# Designing an antibody Fv against a pyrin domain-containing protein

The target is a pyrin domain-containing protein from Cyprinoidei, possibly a single domain of it: MMASVKKLLVDSLKELVEADLKDFQWHLVNLYHKRISKSELEKADRLDTVDMMVKCFGPEEAVKVMVDILRKMNQNDLAEQLENEHKQAQTEGNMKTSVSVGGKLNIRK

The starting Fv, with each chain numbered sequentially: VH: QITLKESGPTLVKPTQTLTLTCTVSGFSLTDYNVNWIRQPPGKALEWLGVIKYNGKTAYNAAFMSRLTITKDNSKNQVVLTMNNMDPVDTATYYCARRGHGEPDGTLDYWGQGTLVTVSS VL: DIQMTQSPSSLSASVGDRVTITCKASQDISSLLAWYQQKPGKAPKLLIYDAKKLHTGVPDRFSGSGYGTDFTFTISSLQPEDIATYFCQQYFLYPWTFGQGTKLEIK

The predicted pose of the binder on its target:
């Protein structure tokens, strides 16, 4: 489930041009500053941003947070696409045993 | 011009600690992630780990217990330290920059590599 | 860990030929796949990222395609300077992993 959520989030951020990615990260820090470190996102690329969101919110909440921010940015088509794809993935997971197989991020600091 | 260059010993005895330095030019370590990758002779490349622009690290679990990556942003240096070397660790060691924006997320510039031989 | 399997492991072709190499991921990696060229004694050189995007300065005879688990790398018209080993690499999940390589020779 975590790997399939990461795919959805990455695909969504890939639709943003660089300026919109910076706006997304700004909203993320401003709205969720107690959960997301500004220093972690200051120079983050799309993959770093997704990894941080999943780490800080968990997979299900990370999707809701991204949908919320995309809507605040008037990226409404993209927000709707992400929300619909996530709902479809949840429906398939409920009808089928989850087969999510992923590597784990090993961070040491 | 973007460059990375690995330096350090080319011969290490078993059980010793390897220290390699990657010196970068043409970009700031506060803006980019730098990765260490190795290639044993005749074998596939192996990703060792990364130090991010903000100083945080991630390591390949296979090496995590004996691997440390650090950096000095002002000296443009990234340092790999690998404890308890074994002959199976003989490889060419590369540092490489993770692309930011374009290319996004992959290794766009590599050092030339340095061969490290581990033998008695 | 995500396993990357390349086919073929070696390949011999004539100048001007169309060359195709495939890479299969053990799980869905979206489009987060890169292709590298490595000549003997040299570091890998990035050719393609995001499955299909050419890195700056790479000739347009190189191309890539795929999404999910199945990826293809193509040289549309093989040139003498294309003798090398070619690798795919996933950058979707740590640890990042590489295919075993395809050694390309010109006959």

All structures and binding effects here are computed rather than measured.

## The heavy-chain loops

Problem: Label the heavy G55Y variant as a gain, a loss or neutral for predicted binding.

Solution: Neutral. Glycine only grazes target K109, and tyrosine finds no lasting partner, so its ring apparently goes unused. The starting design remains the running best, on which each variant is built until one improves on it.

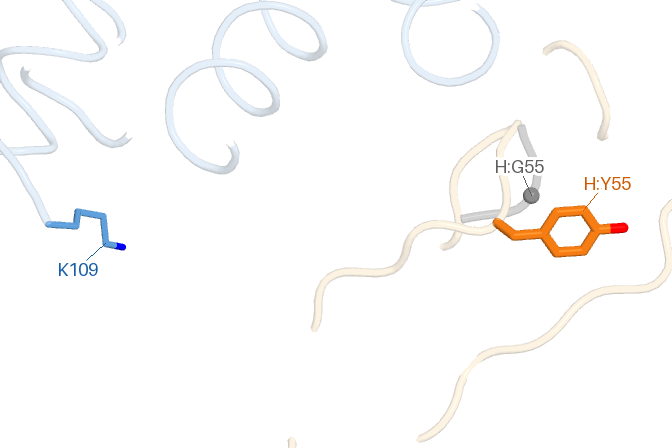
Heavy G55Y with target K109, showing the old side chain in gray, the new one in orange and the target in blue. The close-ups each come from a single predicted structure, whose polar contacts are dashed; the text follows the consensus of the predictions, so the two can differ.

Problem: Does predicted binding survive heavy N33R + H100N intact?

Solution: Yes, intact. Heavy N33 hardly reaches target D48, while arginine forms salt bridges with target D45 and D48. However, heavy K52 loses its bridge to D48, and heavy N100 gives up the histidine's contact with D45. These changes may cancel out.

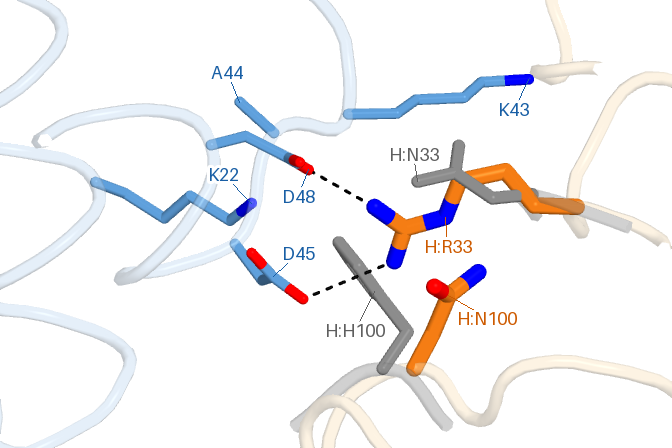
Heavy N33R + H100N with target K43, A44, D45 and D48.

Problem: What is the expected affinity change for heavy N54M + R98K + D104R?

Solution: A large decrease. In the running best, heavy N54 is peripheral, heavy R98 pairs with target D45 and D48, and heavy D104 pairs with target R46. Reversing the charge beside R46 could cause repulsion, but the variant has no reliable pose to check.

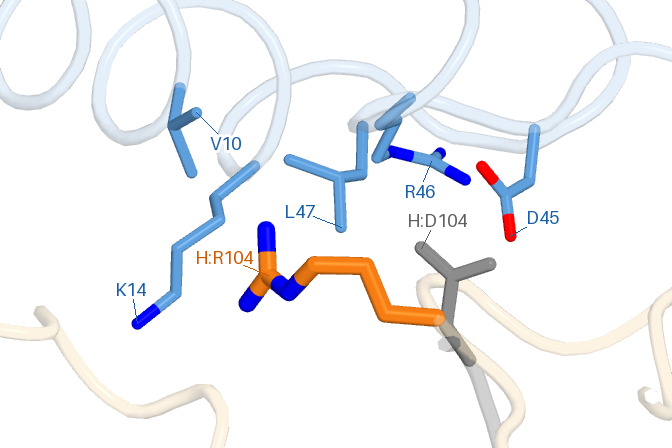
Heavy D104R with target K14, D45, R46 and L47.

Problem: After heavy D31Q + Y59E, how well is the Fv predicted to bind?

Solution: Probably about as well as before. Heavy Q31 still rests against target K43, without the aspartate's salt bridge. Heavy E59 loses the tyrosine's contacts with target N106 and R108. These lost interactions appear dispensable.

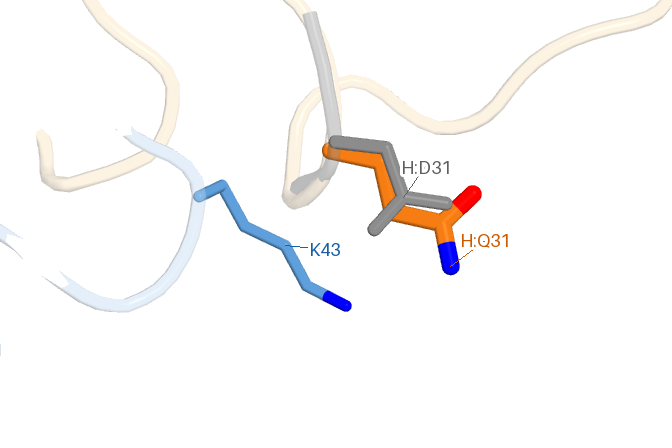
Heavy D31Q with target K43.

## Heavy CDR3 and the light-chain loops

Problem: Is modelled binding tighter or looser after heavy R98P + D104E?

Solution: Much looser. Proline cannot reproduce the arginine's salt bridges to target D45 and D48, and it restricts the backbone. Glutamate keeps the charge that faced target R46 but holds it farther out. Either could disturb the loop, and no dependable pose emerges.

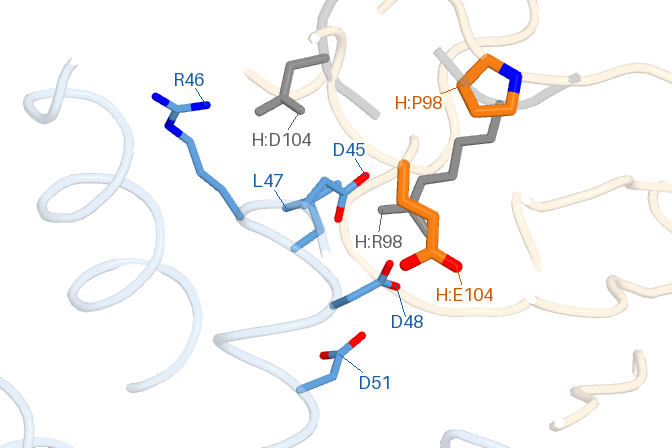
Heavy R98P + D104E laid onto the earlier pose, with target D45, R46 and D48.

Problem: What is the computed verdict on heavy H100P + light S30I?

Solution: Strongly detrimental. Heavy H100 lies against target D45 in the running best, and light S30 hydrogen-bonds to target D11. Isoleucine lacks the hydroxyl for that bond, and proline may distort heavy CDR3. Both explanations are tentative because the variant's placement is uncertain.

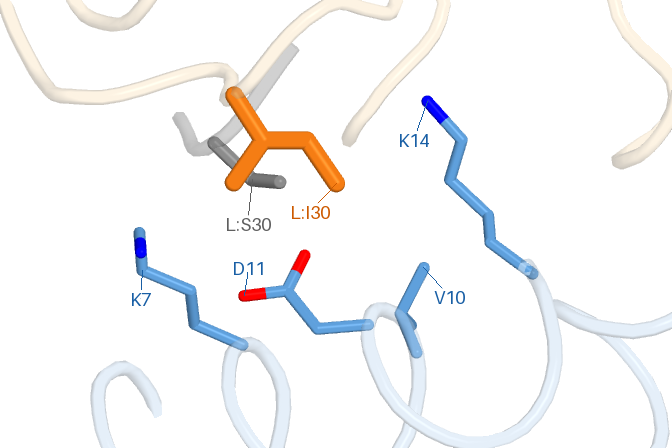
Light S30I with target K7, V10, D11 and K14.

Problem: Is heavy R98Q + light Y91F + light L93D a predicted gain, a loss or neutral?

Solution: Neutral. Heavy Q98 replaces the arginine's salt bridges with a hydrogen bond to target D45. Light F91 covers target L47 as tyrosine does, and light D93 turns packing against target K6 into a salt bridge. Heavy R98 is thus replaceable here, though the new bridge may be compensating.

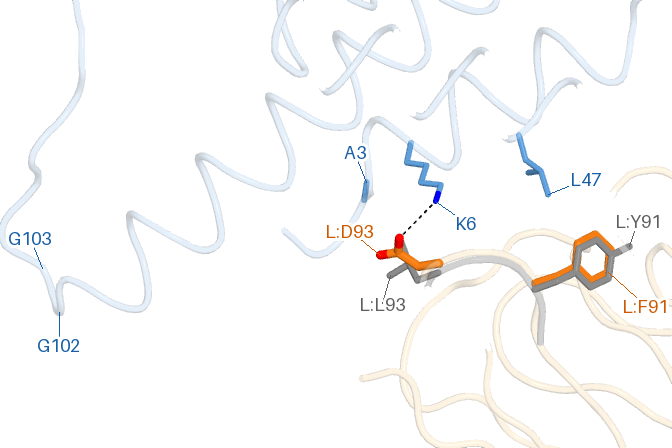
Light Y91F + L93D with target A3, K6 and L47.

Problem: Does modelled binding come through heavy D104S + light F92R intact?

Solution: No, it weakens sharply. Serine removes the charge that pairs with target R46. Arginine puts a positive charge where light F92 nestles against target A3, K6 and K7, so the lysines may repel it. Without a trustworthy pose, the cause stays open.

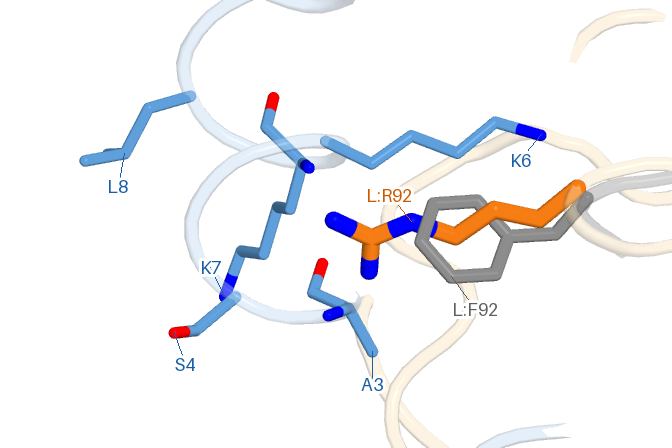
Light F92R laid onto the earlier pose, with target A3, K6 and K7.

Problem: What affinity change is expected from heavy R98Y + heavy D104I + light S31A?

Solution: A large decrease. The mutations remove the charges that engage target D45, D48 and R46, along with the hydroxyl that bonds to target K14. The complex cannot be modelled with confidence. Every variant altering heavy D104 has fared badly, which suggests that the aspartate matters, although none changes it alone.

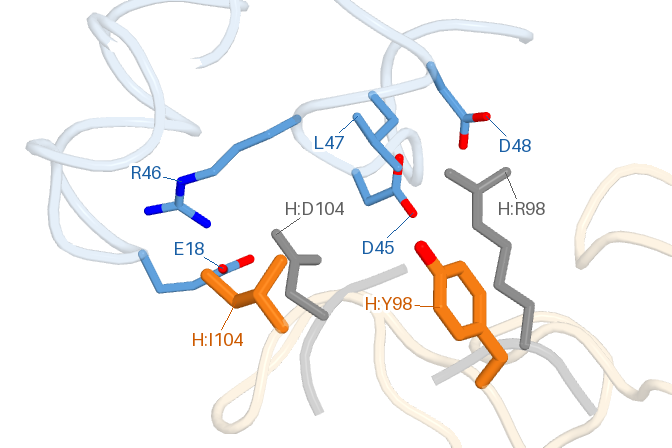
Heavy R98Y + D104I with target D45, R46, L47 and D48.

Problem: After heavy H100R + light S31D, how well is the Fv expected to bind?

Solution: Probably about as well as before. Heavy R100 exchanges the histidine's contact with target D45 for packing against target K43 and a hydrogen bond to its backbone. Light D31 turns a hydrogen bond with target K14 into a salt bridge, but repulsion from nearby target D11 may offset it.

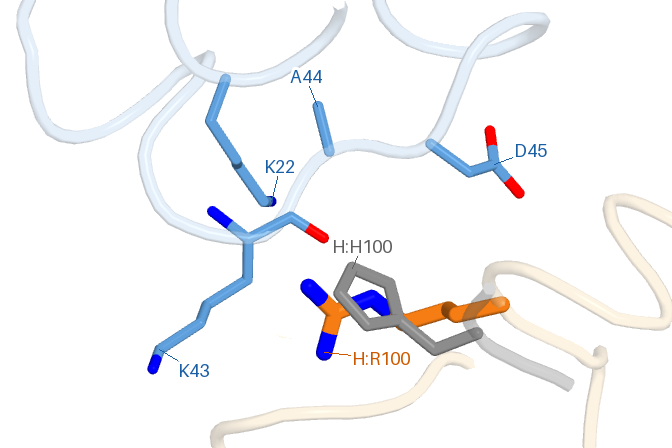
Heavy H100R with target K43, A44 and D45.

Problem: Is predicted binding tighter or looser after light Y94P?

Solution: Neither, really. Tyrosine leans on target L105, whereas proline only skims target K6. Elsewhere, heavy K52 loses its bridge to target D48, while heavy Y53 and G105 gain hydrogen bonds. The tyrosine's packing seems to be minor or readily compensated.

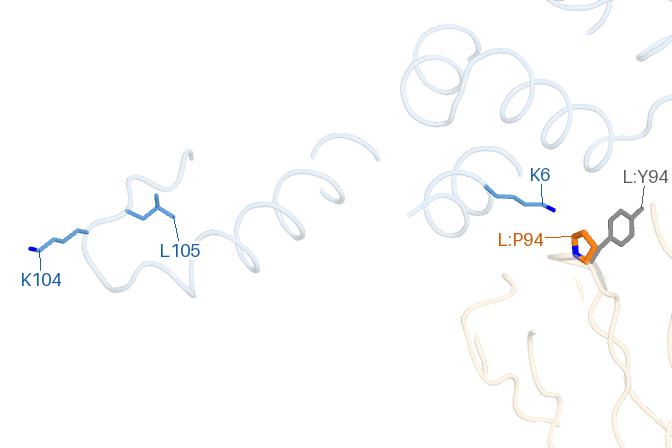
Light Y94P with target K6, K104 and L105.

## Heavy CDR1, heavy CDR2 and their surroundings

Problem: What is the predicted verdict on heavy Y59W?

Solution: Neutral. Tyrosine shares a backbone hydrogen bond with target N106 and lies against target R108, while tryptophan holds no stable contact. As with the earlier glutamate, letting go of this end of the target appears to cost little.

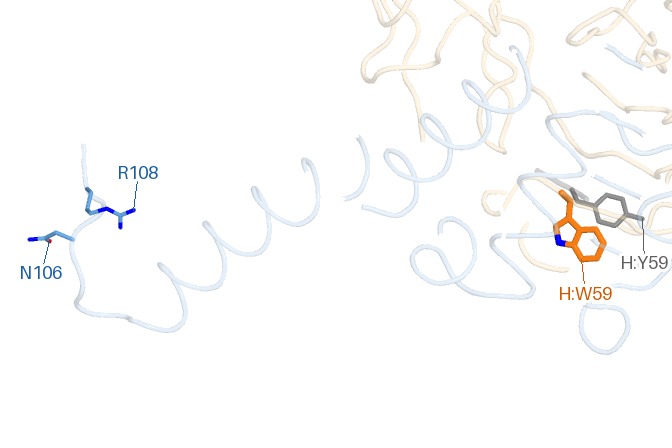
Heavy Y59W with target N106 and R108.

Problem: Label heavy N33H as a gain, a loss or neutral for computed binding.

Solution: A gain. Asparagine scarcely meets target D48, but histidine presses against it and forms a hydrogen bond. The larger polar ring plausibly closes the gap. Heavy K52 loses its bridge to D48, while heavy Y53 gains bonds to the backbone of target S39 and L41.

Arginine also reached D48, without benefit alongside heavy H100N, so fit may matter as well as reach. Heavy N33H joins the running best.

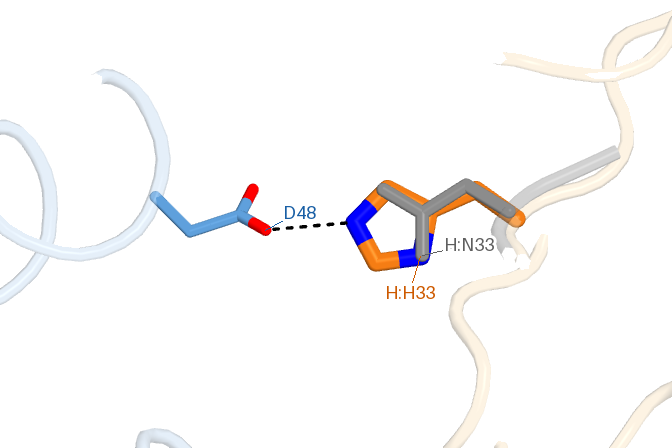
Heavy N33H with target D48.

Problem: Does predicted binding survive heavy K52W + heavy G99S + light F92L intact?

Solution: Yes, and it improves greatly. Heavy K52 has no stable partner by now, whereas tryptophan spreads across target D48, D51, M52 and L105. Heavy S99, like glycine, only brushes target D45. Light L92 keeps the phenylalanine's contacts with target K6 and K7 but loses A3.

Burial of the broad indole ring is the likeliest explanation, although this variant does not isolate it. All three mutations are carried forward.

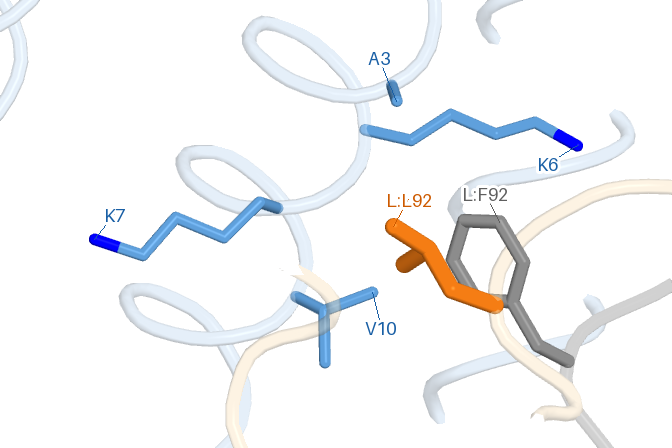
Light F92L with target A3, K6, K7 and V10.

Problem: What is the expected affinity change for heavy Y53I + G55S + Y59W?

Solution: A decrease. Heavy Y53 hydrogen-bonds to the backbone of target E40 and A44 and fits against target K43 and A44. Isoleucine, lacking both ring and hydroxyl, barely reaches K43. Heavy S55 and W59 make no lasting contact, much like their predecessors.

Heavy W52 also comes away from target D48, D51 and M52, so the tyrosine may help seat its neighbour. The variant is dropped.

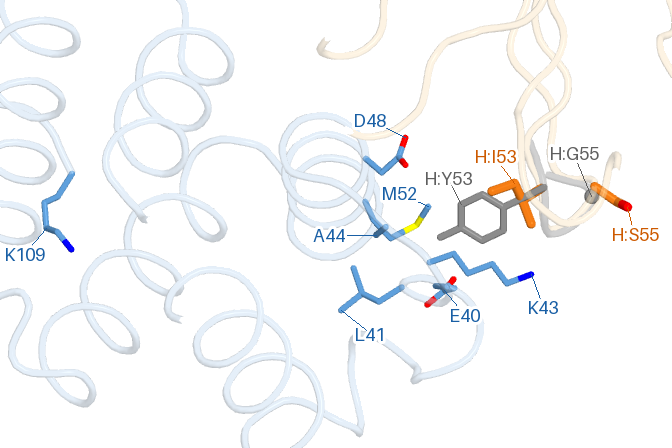
Heavy Y53I + G55S with target E40, K43, A44, D48 and M52.

Problem: After heavy W52K + E102D, how well is the Fv predicted to bind?

Solution: Probably less well than before. Lysine keeps none of the tryptophan's packing against target D48, D51, M52 and L105, and the pose shifts. Heavy position 102 goes from no stable contact to a faint one with target D45. This supports a role for heavy W52, which is retained, though the second mutation could contribute.

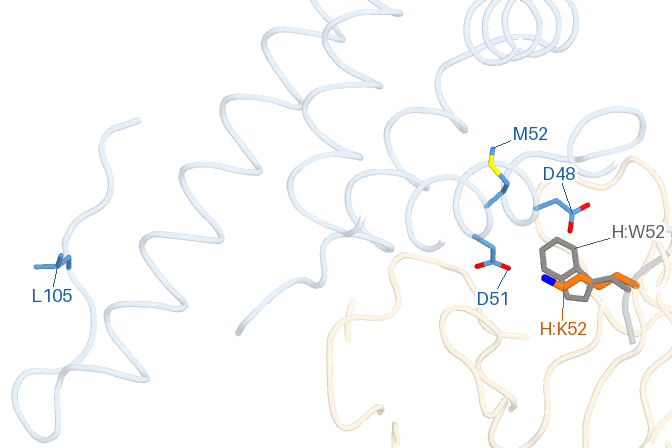
Heavy W52K with target D48, D51, M52 and L105.

## Facing target E40 and K43

Problem: Is computed binding tighter or looser after heavy H100N?

Solution: Neither, really. In the running best, heavy H100 now hydrogen-bonds to the backbone of target K43, and asparagine does the same. A smaller polar side chain apparently suffices, but it brings no advantage, so histidine stays.

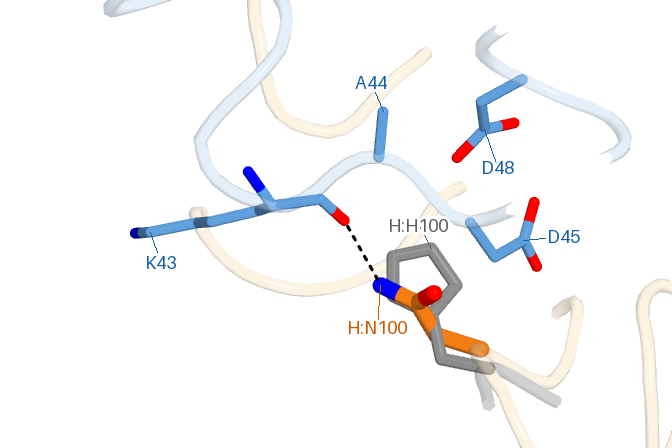
Heavy H100N with target K43, A44, D45 and D48.

Problem: What is the modelled verdict on heavy N54L + K56T?

Solution: Beneficial. Heavy N54 only grazes target E40 and M52, while leucine settles against E40. Heavy T56 gives up the lysine's packing and salt bridge with E40 and just brushes target K55.

Leucine may cover the nonpolar stem of the glutamate, and threonine avoids placing a positive charge near K55. Neither effect is isolated, and the contacts alone do not explain why the trade pays. Both mutations are kept.

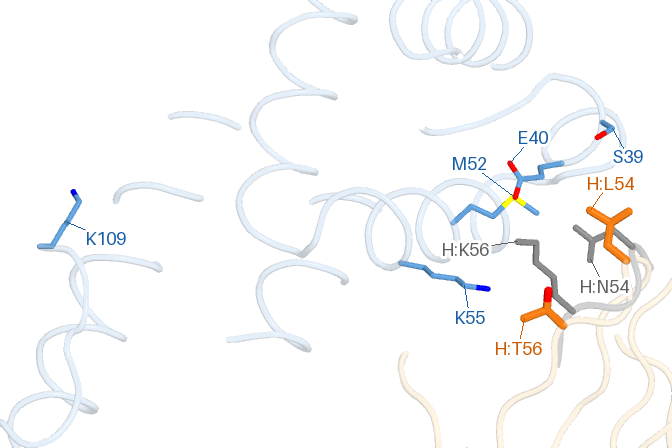
Heavy N54L + K56T with target E40, M52 and K55.

## The whole interface

The overall best design carries heavy N33H + K52W + N54L + K56T + G99S and light F92L. It has a confidently modelled interface and is predicted to bind far better than the start.

Its sequence is: VH: QITLKESGPTLVKPTQTLTLTCTVSGFSLTDYHVNWIRQPPGKALEWLGVIWYLGTTAYNAAFMSRLTITKDNSKNQVVLTMNNMDPVDTATYYCARRSHGEPDGTLDYWGQGTLVTVSS VL: DIQMTQSPSSLSASVGDRVTITCKASQDISSLLAWYQQKPGKAPKLLIYDAKKLHTGVPDRFSGSGYGTDFTFTISSLQPEDIATYFCQQYLLYPWTFGQGTKLEIK

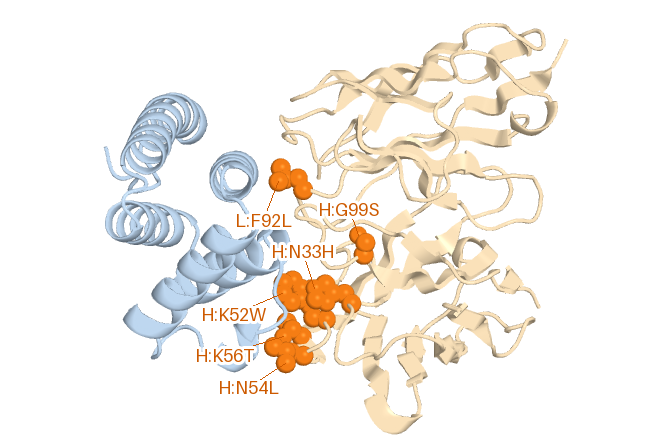
The final complex, with the target in pale blue, the binder in pale orange and the side chains that differ from the start as orange spheres.

## What this target wants from a binder

The predictions favor a heavy chain that fits closely over the target from E40 to M52. That means a hydrogen-bonding histidine at heavy 33 facing target D48, a broad aromatic at heavy 52 over target D48, D51 and M52, and a tyrosine at heavy 53 reaching the target backbone. Leucine at heavy 54 with threonine at heavy 56 is also favored, even at the cost of a salt bridge. Heavy R98 complements target D45 and D48, although glutamine is tolerated in one combination.

On the light chain, the favored design places nonpolar surface from L32 and Y91 against target L47, and from L92 along target K6 and K7. Acidic light D28 and D50 pair with target K7 and K14 respectively, while light S30 and Y67 hydrogen-bond to target D11.

The predictions argue for keeping heavy D104, which pairs with target R46 at the start and target K14 in the final design. They also caution against proline at heavy 98 or 100, isoleucine at light 30, arginine at light 92, and removing the rings at heavy 52 or 53. Each of these warnings rests on combined mutations. The substitutions tried alone at heavy 55, heavy 59 and light 94 make little predicted difference.